Student: The target is the thiol:disulfide interchange protein DsbA from Pseudomonas syringae pv. tomato: AEPIESGKQYVELTSAVPVAVPGKIEVIELFWYGCPHCYAFEPTINPWVEKLPSDVNFVRIPAMFGGPWDAHGQLFITLDTMGVEHKVHAAVFEAIQKGGKRLTDKNDMADFVATQGVNKDDFLKTFDSFAVKGKIAQYKELAKKYEVTGVPTMIVNGKYRFDLGSAGGPEKTLQVADQLIDKERAAAKAAK

The starting design is a 73-residue minibinder: MPDEYIRYPESGKKASDEEMDRELEEHRENFEEYIKENPEVSEVIKEFWEEIYERMKRVYEEIRRERRRRRRR

Predicted complex (target, then binder):
């Protein structure tokens, strides 16, 4: 793989953001269900995520830049809080990207997730919960700390940020991620 | 809230009027390029791109209006 260089394929964040799980290397994908490039990235990133070693903690975070971004962010957070987002992730993307469903109204969301086996009333209750509202605020703060302006955006260990453009495409984005993971793994081993 | 979505990541610096105009143009150009390469894209995606564009316009005008008010004080 091509060697990577700070300021070329990736940038270093101004200030490091602590990882959620101490002892693991954190990889974040900031995404949006309505983003065509995020949708196109799915066939490439999903097999890569499945093969990640156990010392890597992969987390998807919704980018919420207003309007339909926020509606879809709340949809993601609600499903994730219910523990079912992973089961319906592809179906939600397909409904929006190919199926002609906006899914920006909570009742439309509830109707849709019911077709996917998610209890409609539980969805609506969770959607309006303080737990979800708290996560919305948390993720909006993280996006600021990660200095994110677009999606999909990758963050490694709260230190490095890159995207499809800076890396040179979907496959190269994951090669950049692999090299940064190796770099952080080596640094962690050296520090003991 | 709207100011936070326009700032550049490294500095937290708020966008200039020129930078806001460029972002609006880039948004439209990116969409047009995507449609050209993906003619089967759903009407929902086209609607989202337009809604984001219109929201960006409203937010940027609010920012410009507030900047003019501050200068008059």
């Amino acid at each position: 793989a091509e060697p990577i260089e700070s300021g070329k394929q990736y940038v270093e964040l101004t200030s490091a953001v602590p990882v959620a799980v101490p002892g693991k290397i954190e990889v974040i994908e900031l995404f949006w269900y309505g983003c065509p490039h995020c949708y196109a990235f799915e066939p490439t990133i999903n097999p890569w995520v499945e093969k990640l070693p156990s010392d890597v903690n992969f987390v998807r975070i919704p980018a919420m830049f207003g309007g339909p971004w926020d509606a879809h962010g709340q949809l993601f957070i609600t499903l994730d809080t219910m523990g079912v987002e992973h089961k319906v992730h592809a179906a939600v993307f397909e409904a929006i990207q190919k199926g002609g469903k906006r899914l920006t109204d909570k009742n439309d969301m509830a109707d849709f997730v019911a077709t996917q086996g998610v209890n409609k009333d539980d969805f609506l209750k969770t959607f309006d919960s303080f737990a979800v509202k708290g996560k919305i605020a948390q993720y909006k703060e993280l996006a600021k700390k990660y200095e994110v302006t677009g999606v999909p955006t990758m963050i490694v260990n709260g230190k490095y940020r890159f995207d499809l453009g800076s890396a040179g495409g979907p496959e190269k984005t994951l090669q950049v991620a692999d090299q940064l993971i190796d770099k952080e793994r080596a640094a962690a081993k050296a520090a003991k | 809230m709207p100011d936070e979505y326009i700032r550049y990541p490294e500095s937290g610096k708020k966008a200039s009027d020129e930078e806001m105009d460029r972002e609006l143009e880039e948004h439209r150009e990116n969409f047009e390029e995507y449609i050209k390469e993906n003619p089967e894209v759903s009407e929902v995606i086209k609607e989202f791109w337009e809604e984001i564009y219109e929201r960006m316009k409203r937010v940027y005008e609010e920012i410009r209006r507030e900047r003019r008010r501050r200068r008059r004080r």

Where does it sit on the target?

Tutor: Mainly, its third helix lies across the target's Trp32, Pro36, Pro68 and the stretch from Gln97 to Thr104. Binder residues Val44, Ile45, Phe48 and Ile52 supply nonpolar contacts, while Glu47 and Glu51 pair with the target's Arg102. Every structure and binding effect described here is computed rather than measured.

Student: Trial 1 is V44Y. The binder's Val44 rests against the target's Gly100, Lys101 and Arg102. What does tyrosine do there?

Tutor: It is predicted to be deleterious. The binder has no reliable placement afterward, so there are no new contacts to read. A large ring may simply not fit where valine lies close against this target loop.

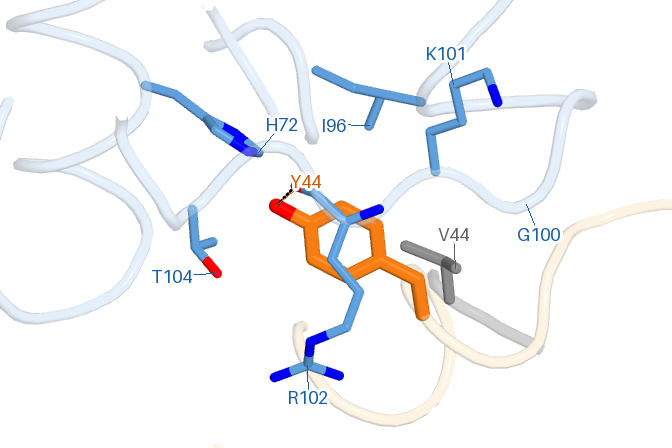
V44Y is shown near the target's Gly100, Lys101 and Arg102, with the old side chain gray, the new one orange and target residues blue. The close-ups each come from a single predicted structure, whose polar contacts are dashed; the text follows the consensus of the predictions, so the two can differ.

Student: Trial 2 is F48K. The binder's Phe48 touches the target's Trp32, Pro68, His72, Arg102 and Thr104. How does lysine fare?

Tutor: It is far inferior by the score, and the arrangement of the complex becomes uncertain. Lysine probably cannot replace a flat, nonpolar ring among those side chains, and it would bring a positive charge near the target's Arg102.

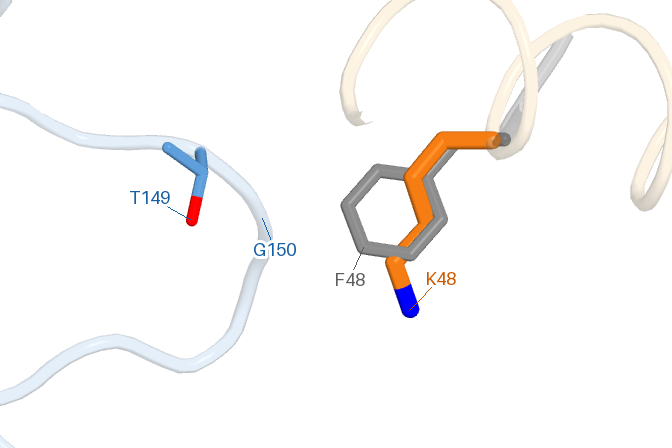
F48K is shown with the target's Thr149 and Gly150, the old binder overlaid on the new pose.

Student: Trial 3 is R7W, in the binder's N-terminal loop, where Arg7 only grazes the target's Thr149. What happens?

Tutor: The change is predicted to be neutral and is not kept. Trp7 merely brushes the target's Phe65 and Trp69. The binder's Pro2, Glu4 and Tyr5 pick up contacts with the target's His37, Asp163 and Trp32, respectively, but why these bring no gain is unclear.

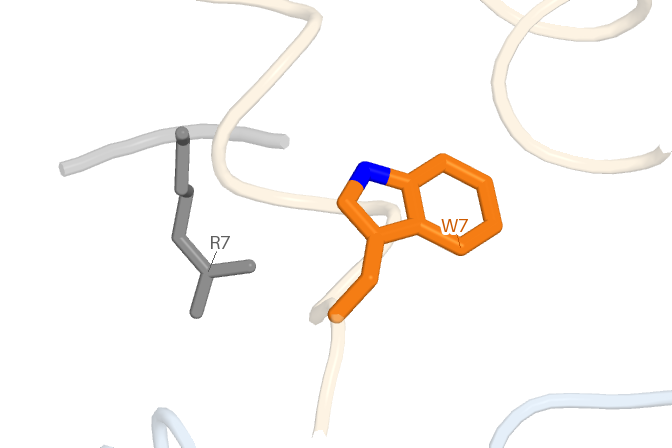
R7W is shown with the old binder overlaid on the new pose and no target residue near enough to draw.

Student: Trial 4 combines Y5F, E10Y, Y34V and V44R. In the binder, Tyr5 and Glu10 have no consistent partner, Tyr34 touches the target's Pro36, and Val44 meets the target loop around Lys101. What is the result?

Tutor: The set underperforms badly in silico and yields no trustworthy pose. Arginine beside the target's Lys101 and Arg102 could be repelled, and shrinking the binder's Tyr34 could cost packing, but no single change can be blamed.

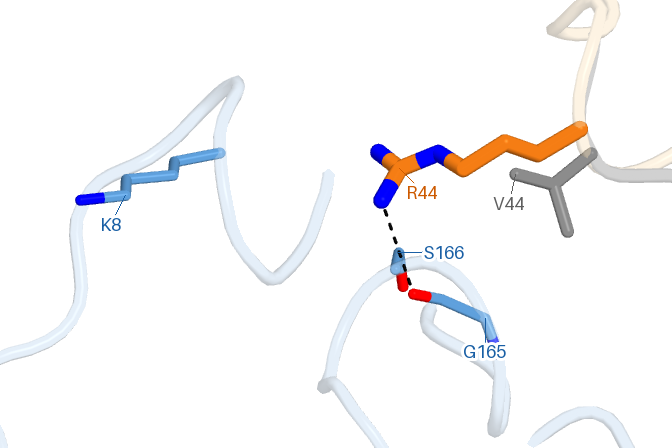
V44R is shown with the target's Lys8, Gly165 and Ser166, the old binder overlaid on the new pose.

Student: Trial 5 is E51D. The binder's Glu51 forms a salt bridge with the target's Arg102. Does the length of the acid matter?

Tutor: Shortening it is expected to hurt, and the binder's position is no longer well defined. Aspartate keeps the charge but may not reach the arginine as comfortably. It also tends to suit helices less well than glutamate.

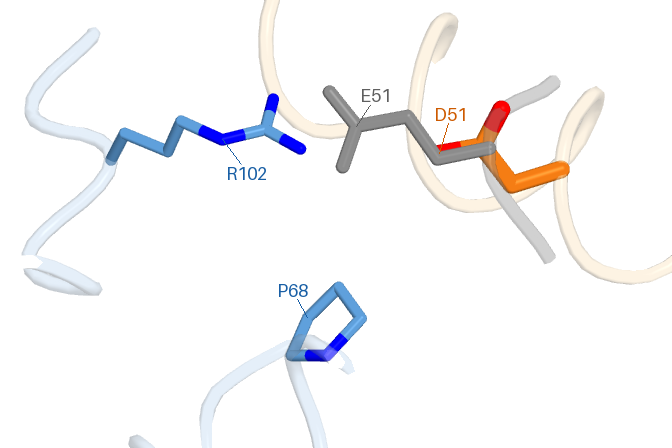
E51D is shown with the target's Pro68 and Arg102.

Student: Trial 6 is F48E, replacing the binder ring that sits among the target's Trp32, Pro68, His72 and Arg102. What does a negative charge do?

Tutor: It is predicted to be strongly deleterious, again without a dependable pose. Since both charges fare badly here, the likelier explanation is loss of the ring and the cost of burying any charge, whatever its sign.

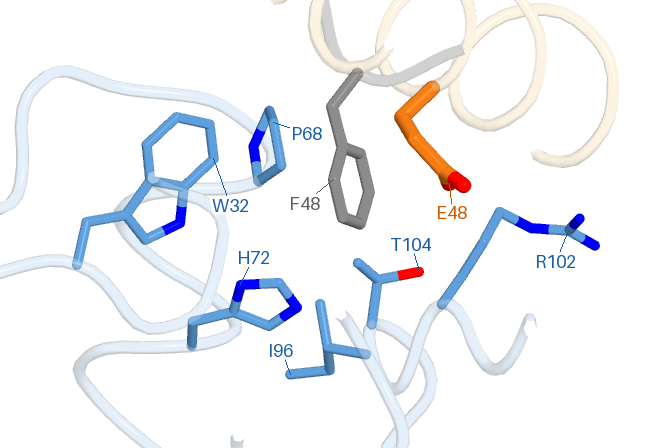
F48E is shown among the target's Trp32, Pro68, His72 and Arg102.

Student: Trial 7 is E47W. The binder's Glu47 makes the other salt bridge to the target's Arg102. How does tryptophan compare?

Tutor: It is inferior by the score, and its contacts cannot be assigned with confidence. Tryptophan can stack against arginine, but here it apparently does not make up for the lost charge pair. The starting design is still the current lead.

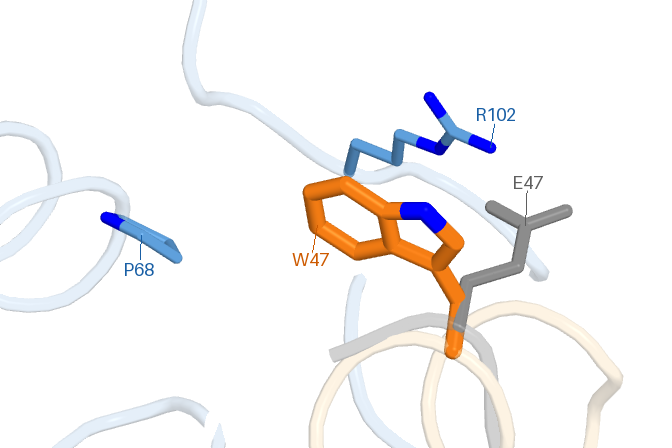
E47W is shown with the target's Pro68 and Arg102.

Student: Trial 8 brings M1E, Y5L, S42H and R55S. The binder's Met1 and Tyr5 lack stable contacts, its Ser42 skims the target's Ile96 and Gln97, and its Arg55 lies against the target's Gly66. What follows?

Tutor: Together they perform about the same in silico and are dropped. The binder shifts: Leu5 settles against a target patch including Phe65 and Val148, His42 meets the target's Gly100, and Asp3 hydrogen-bonds to the target backbone at Phe65 and Gly66. The binder's Glu1 and Ser55 hold no lasting contact, and its Val44 leaves the target's Lys101. Gains and losses may cancel.

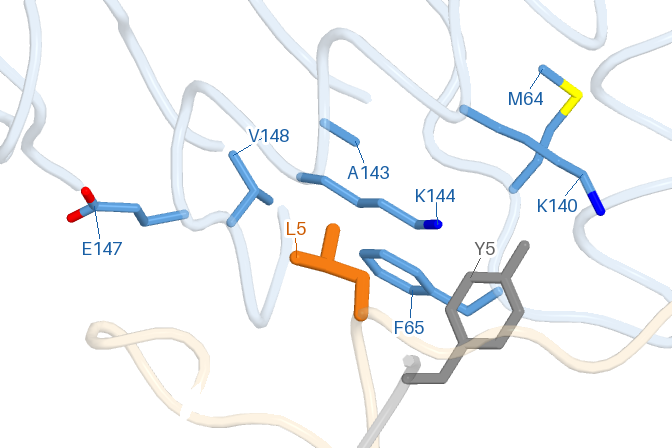
Y5L is shown with the target's Phe65, Ala143, Lys144, Glu147 and Val148.

Student: Trial 9 is Y5T alone. The binder's Tyr5 has no regular partner on the target. Does threonine make a difference?

Tutor: It is predicted to be beneficial, and this design becomes the current lead. Thr5 lies against the target's Gly150 and Val151. Next to it, the binder's Ile6 forms a backbone-to-backbone hydrogen bond with the target's Val151 and touches Cys35, while the binder's Glu4 reaches the target's Leu164. Threonine favors extended backbones, so it may help this loop lie along the target like a short strand.

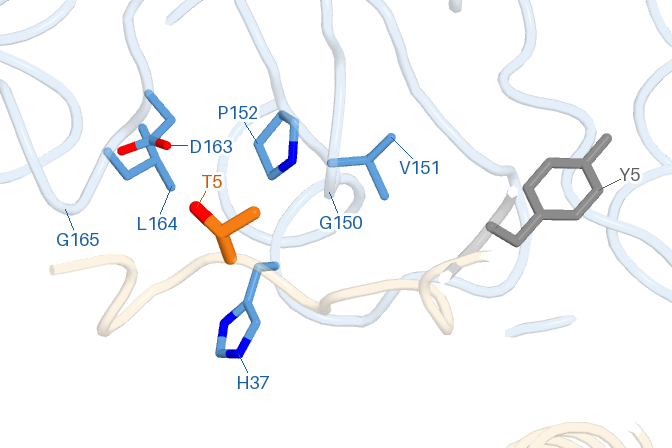
Y5T is shown with the target's Gly150, Val151 and Leu164, the old binder overlaid on the new pose.

Student: Trial 10 is N30D, in the binder's second helix, where Asn30 makes no persistent contact. What is the effect?

Tutor: It is level with the current lead by the score, so asparagine stays. Asp30 touches and hydrogen-bonds to the target's His37, and the binder's N-terminus gains some packing. Other contacts disappear, including a salt bridge from the binder's Arg7 to the target's Asp163, which may offset the new bond.

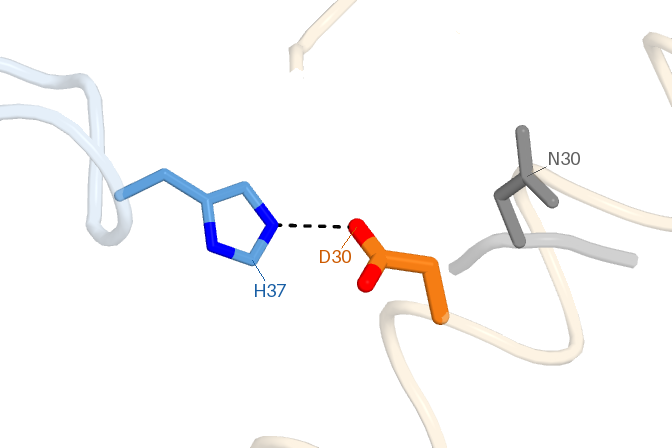
N30D is shown with the target's His37.

Student: Trial 11 is W49F. The binder's Trp49 makes only glancing contact with the target's Pro36. What does a smaller ring do?

Tutor: It is expected neither to help nor to hurt, and is not carried forward. Phe49 finds no steady partner and the binder moves, trading the contacts of its Glu4 and Thr5 with the target's Leu164, Gly150 and Val151 for new ones through its Met1 and Pro2. The larger ring seems to contribute little in this design.

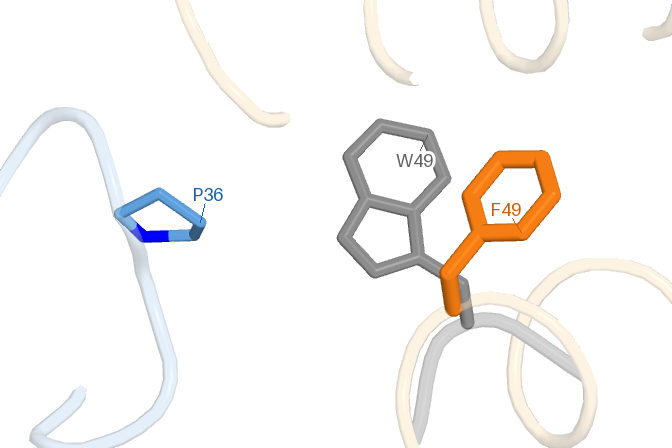
W49F is shown with the target's Pro36.

Student: Trial 12 is Y8F. The binder's Tyr8 leans on the target's Phe65 and shares a backbone hydrogen bond with the target's Thr149. What happens without the hydroxyl?

Tutor: The variant outperforms the current lead in silico and replaces it. Phe8 keeps both interactions and also touches the target's Trp69. This aromatic patch probably prefers a plain ring to one carrying a polar group that needs water or a bonding partner.

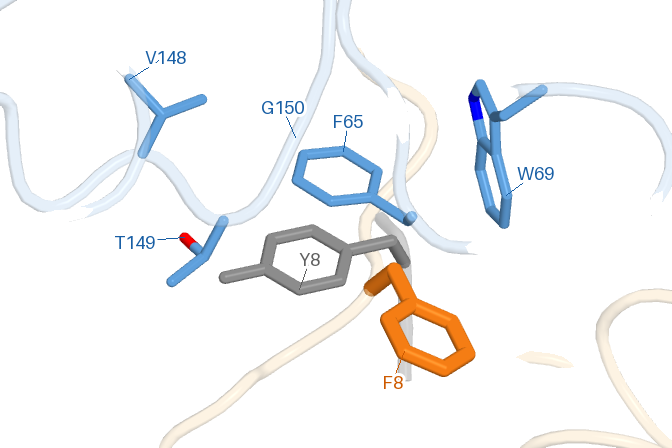
Y8F is shown with the target's Phe65, Trp69 and Thr149.

Student: Trial 13 combines D3N, T5Y, E40G and I45T. The binder's Asp3 and Glu40 just brush the target's His37 and Lys98, respectively. Its Thr5 touches the target's Gly150 and Val151, and its Ile45 the target's Pro36 and Gln97. How does the set do?

Tutor: It is superior by the score, and all four changes enter the current lead. Tyr5 spreads over the target's Thr149 through Pro152 and Asp163, hydrogen-bonding to Thr149 and the Gly150 backbone. Thr45 keeps isoleucine's partners and adds a hydrogen bond to the target's Gln97, while the binder's Asn3 and Gly40 stay marginal. The binder's Tyr34 and Ser42 also gain bonds to the target backbone at Pro36 and Gln97, and its Trp49 meets the target's His37, though its Phe48 leaves the target's Thr104.

The added hydrogen bonds may explain the gain, but this trial isolates no change. Notice that the binder's Tyr5, idle at the start, is now well engaged, perhaps because the residues around it differ.

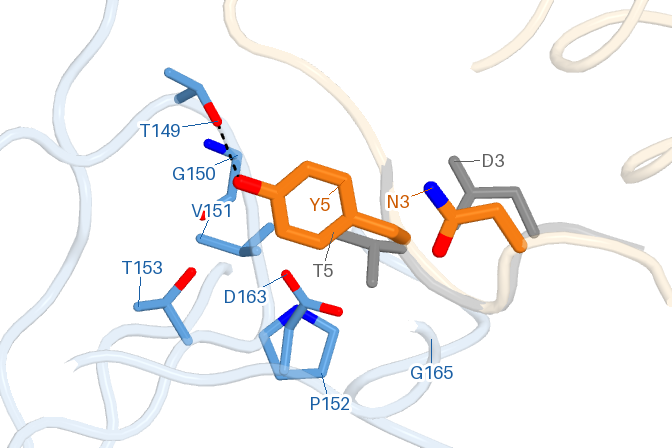
T5Y and D3N are shown with the target's Thr149, Gly150, Val151, Pro152 and Asp163.

Student: Trial 14 is Y5K, F8Y, T45V and F48L. On the target, the old residues respectively contact the stretch around Gly150, Phe65 and Thr149, Pro36 and Gln97, and the pocket around Trp32. What is predicted?

Tutor: The combination is expected to hurt and is set aside. Lys5 hardly reaches the target, Tyr8 lacks the backbone bond to the target's Thr149, Val45 lacks the bond to its Gln97, and Leu48 retains only its Trp32 and Pro68. The binder's Glu4 and Ile6 lose packing too, although its Met1 gains contacts. Any of these losses could contribute.

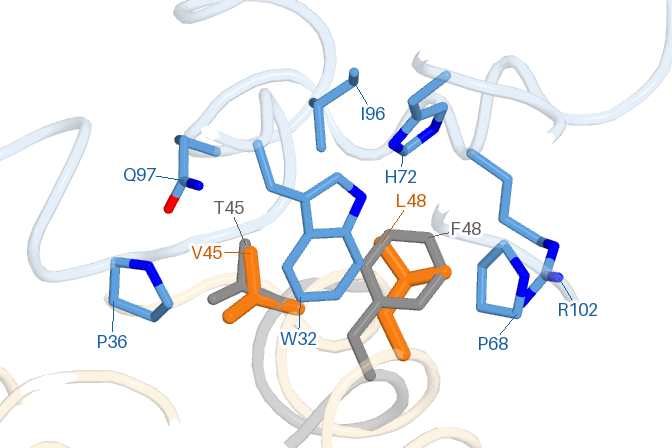
F48L and T45V are shown with the target's Trp32, Pro36, Pro68 and Gln97.

Student: Trial 15 is T45V by itself. The binder's Thr45 sits against the target's Pro36 and Gln97 and hydrogen-bonds to the latter. How does valine compare?

Tutor: It underperforms in silico, so threonine stays. Valine has nearly the same shape and touches the same residues, but cannot make the hydrogen bond, which suggests the hydroxyl matters. The binder's Tyr34 also loses its bond to the target's Pro36 backbone, and the N-terminal contacts rearrange, so part of the effect may be indirect.

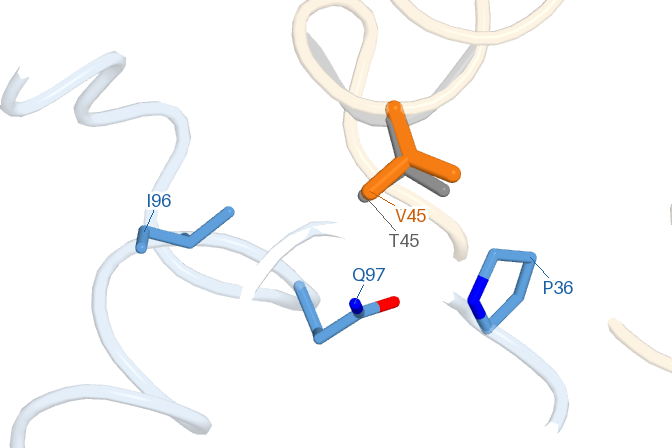
T45V is shown with the target's Pro36, Ile96 and Gln97.

Student: Trial 16 is F8N. The binder's Phe8 now contacts the target's Phe65 and Thr149, with a backbone bond to Thr149. What does asparagine do?

Tutor: It is predicted to be deleterious and is not kept. Asn8 retains those partners and the bond, so its own contacts do not explain the result. A small amide may cover the target's Phe65 less well than a ring. Nearby contacts also reshuffle, with the binder's Tyr5 losing its hydrogen bond to the target's Thr149 and the binder's Glu4 gaining one.

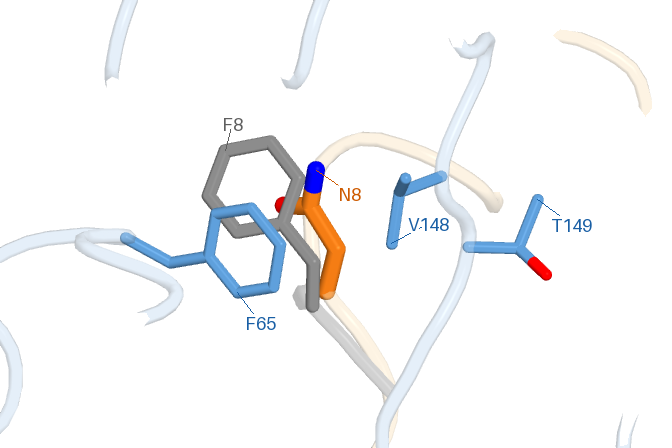
F8N is shown with the target's Phe65, Val148 and Thr149.

Student: Which design is best overall?

Tutor: The one from trial 13: MPNEYIRFPESGKKASDEEMDRELEEHRENFEEYIKENPGVSEVTKEFWEEIYERMKRVYEEIRRERRRRRRR

It is far superior to the start by the score, and its interface is modelled with confidence. Its net changes are D3N, Y8F, E40G and I45T, since position 5 has returned to tyrosine.

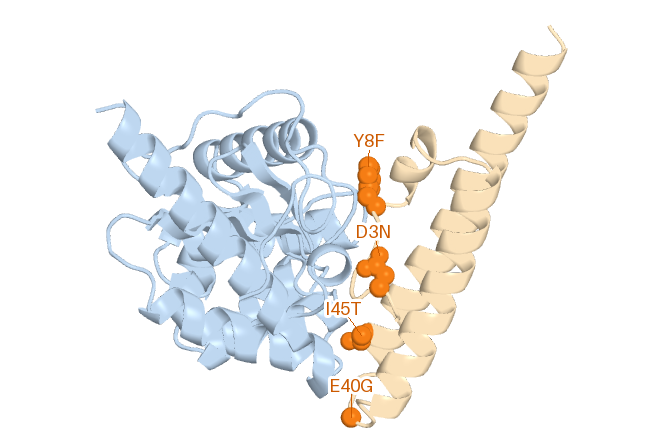
The whole final complex is shown with the target pale blue, the binder pale orange and the side chains that differ from the start as orange spheres.

Student: What does this target want from a binder?

Tutor: The predictions favor two gripping regions. On the binder's third helix, they favor phenylalanine at 48 against the target's Trp32, Pro68 and His72, glutamates at 47 and 51 for the target's Arg102, a compact valine at 44, and threonine at 45 to both pack and hydrogen-bond with the target's Gln97. The binder's Tyr34, Ser42 and Ile52 add supporting contacts.

In the binder's N-terminal loop, they favor backbone bonds from positions 6 and 8 to the target's Val151 and Thr149, with a nonpolar ring at 8 against the target's Phe65. Binder position 5 can be threonine or tyrosine, depending on its surroundings.

They disfavor either charge at binder position 48, a bulky ring at 44 or 47, a shorter acid at 51, loss of the hydroxyl at 45 and a small polar side chain at 8.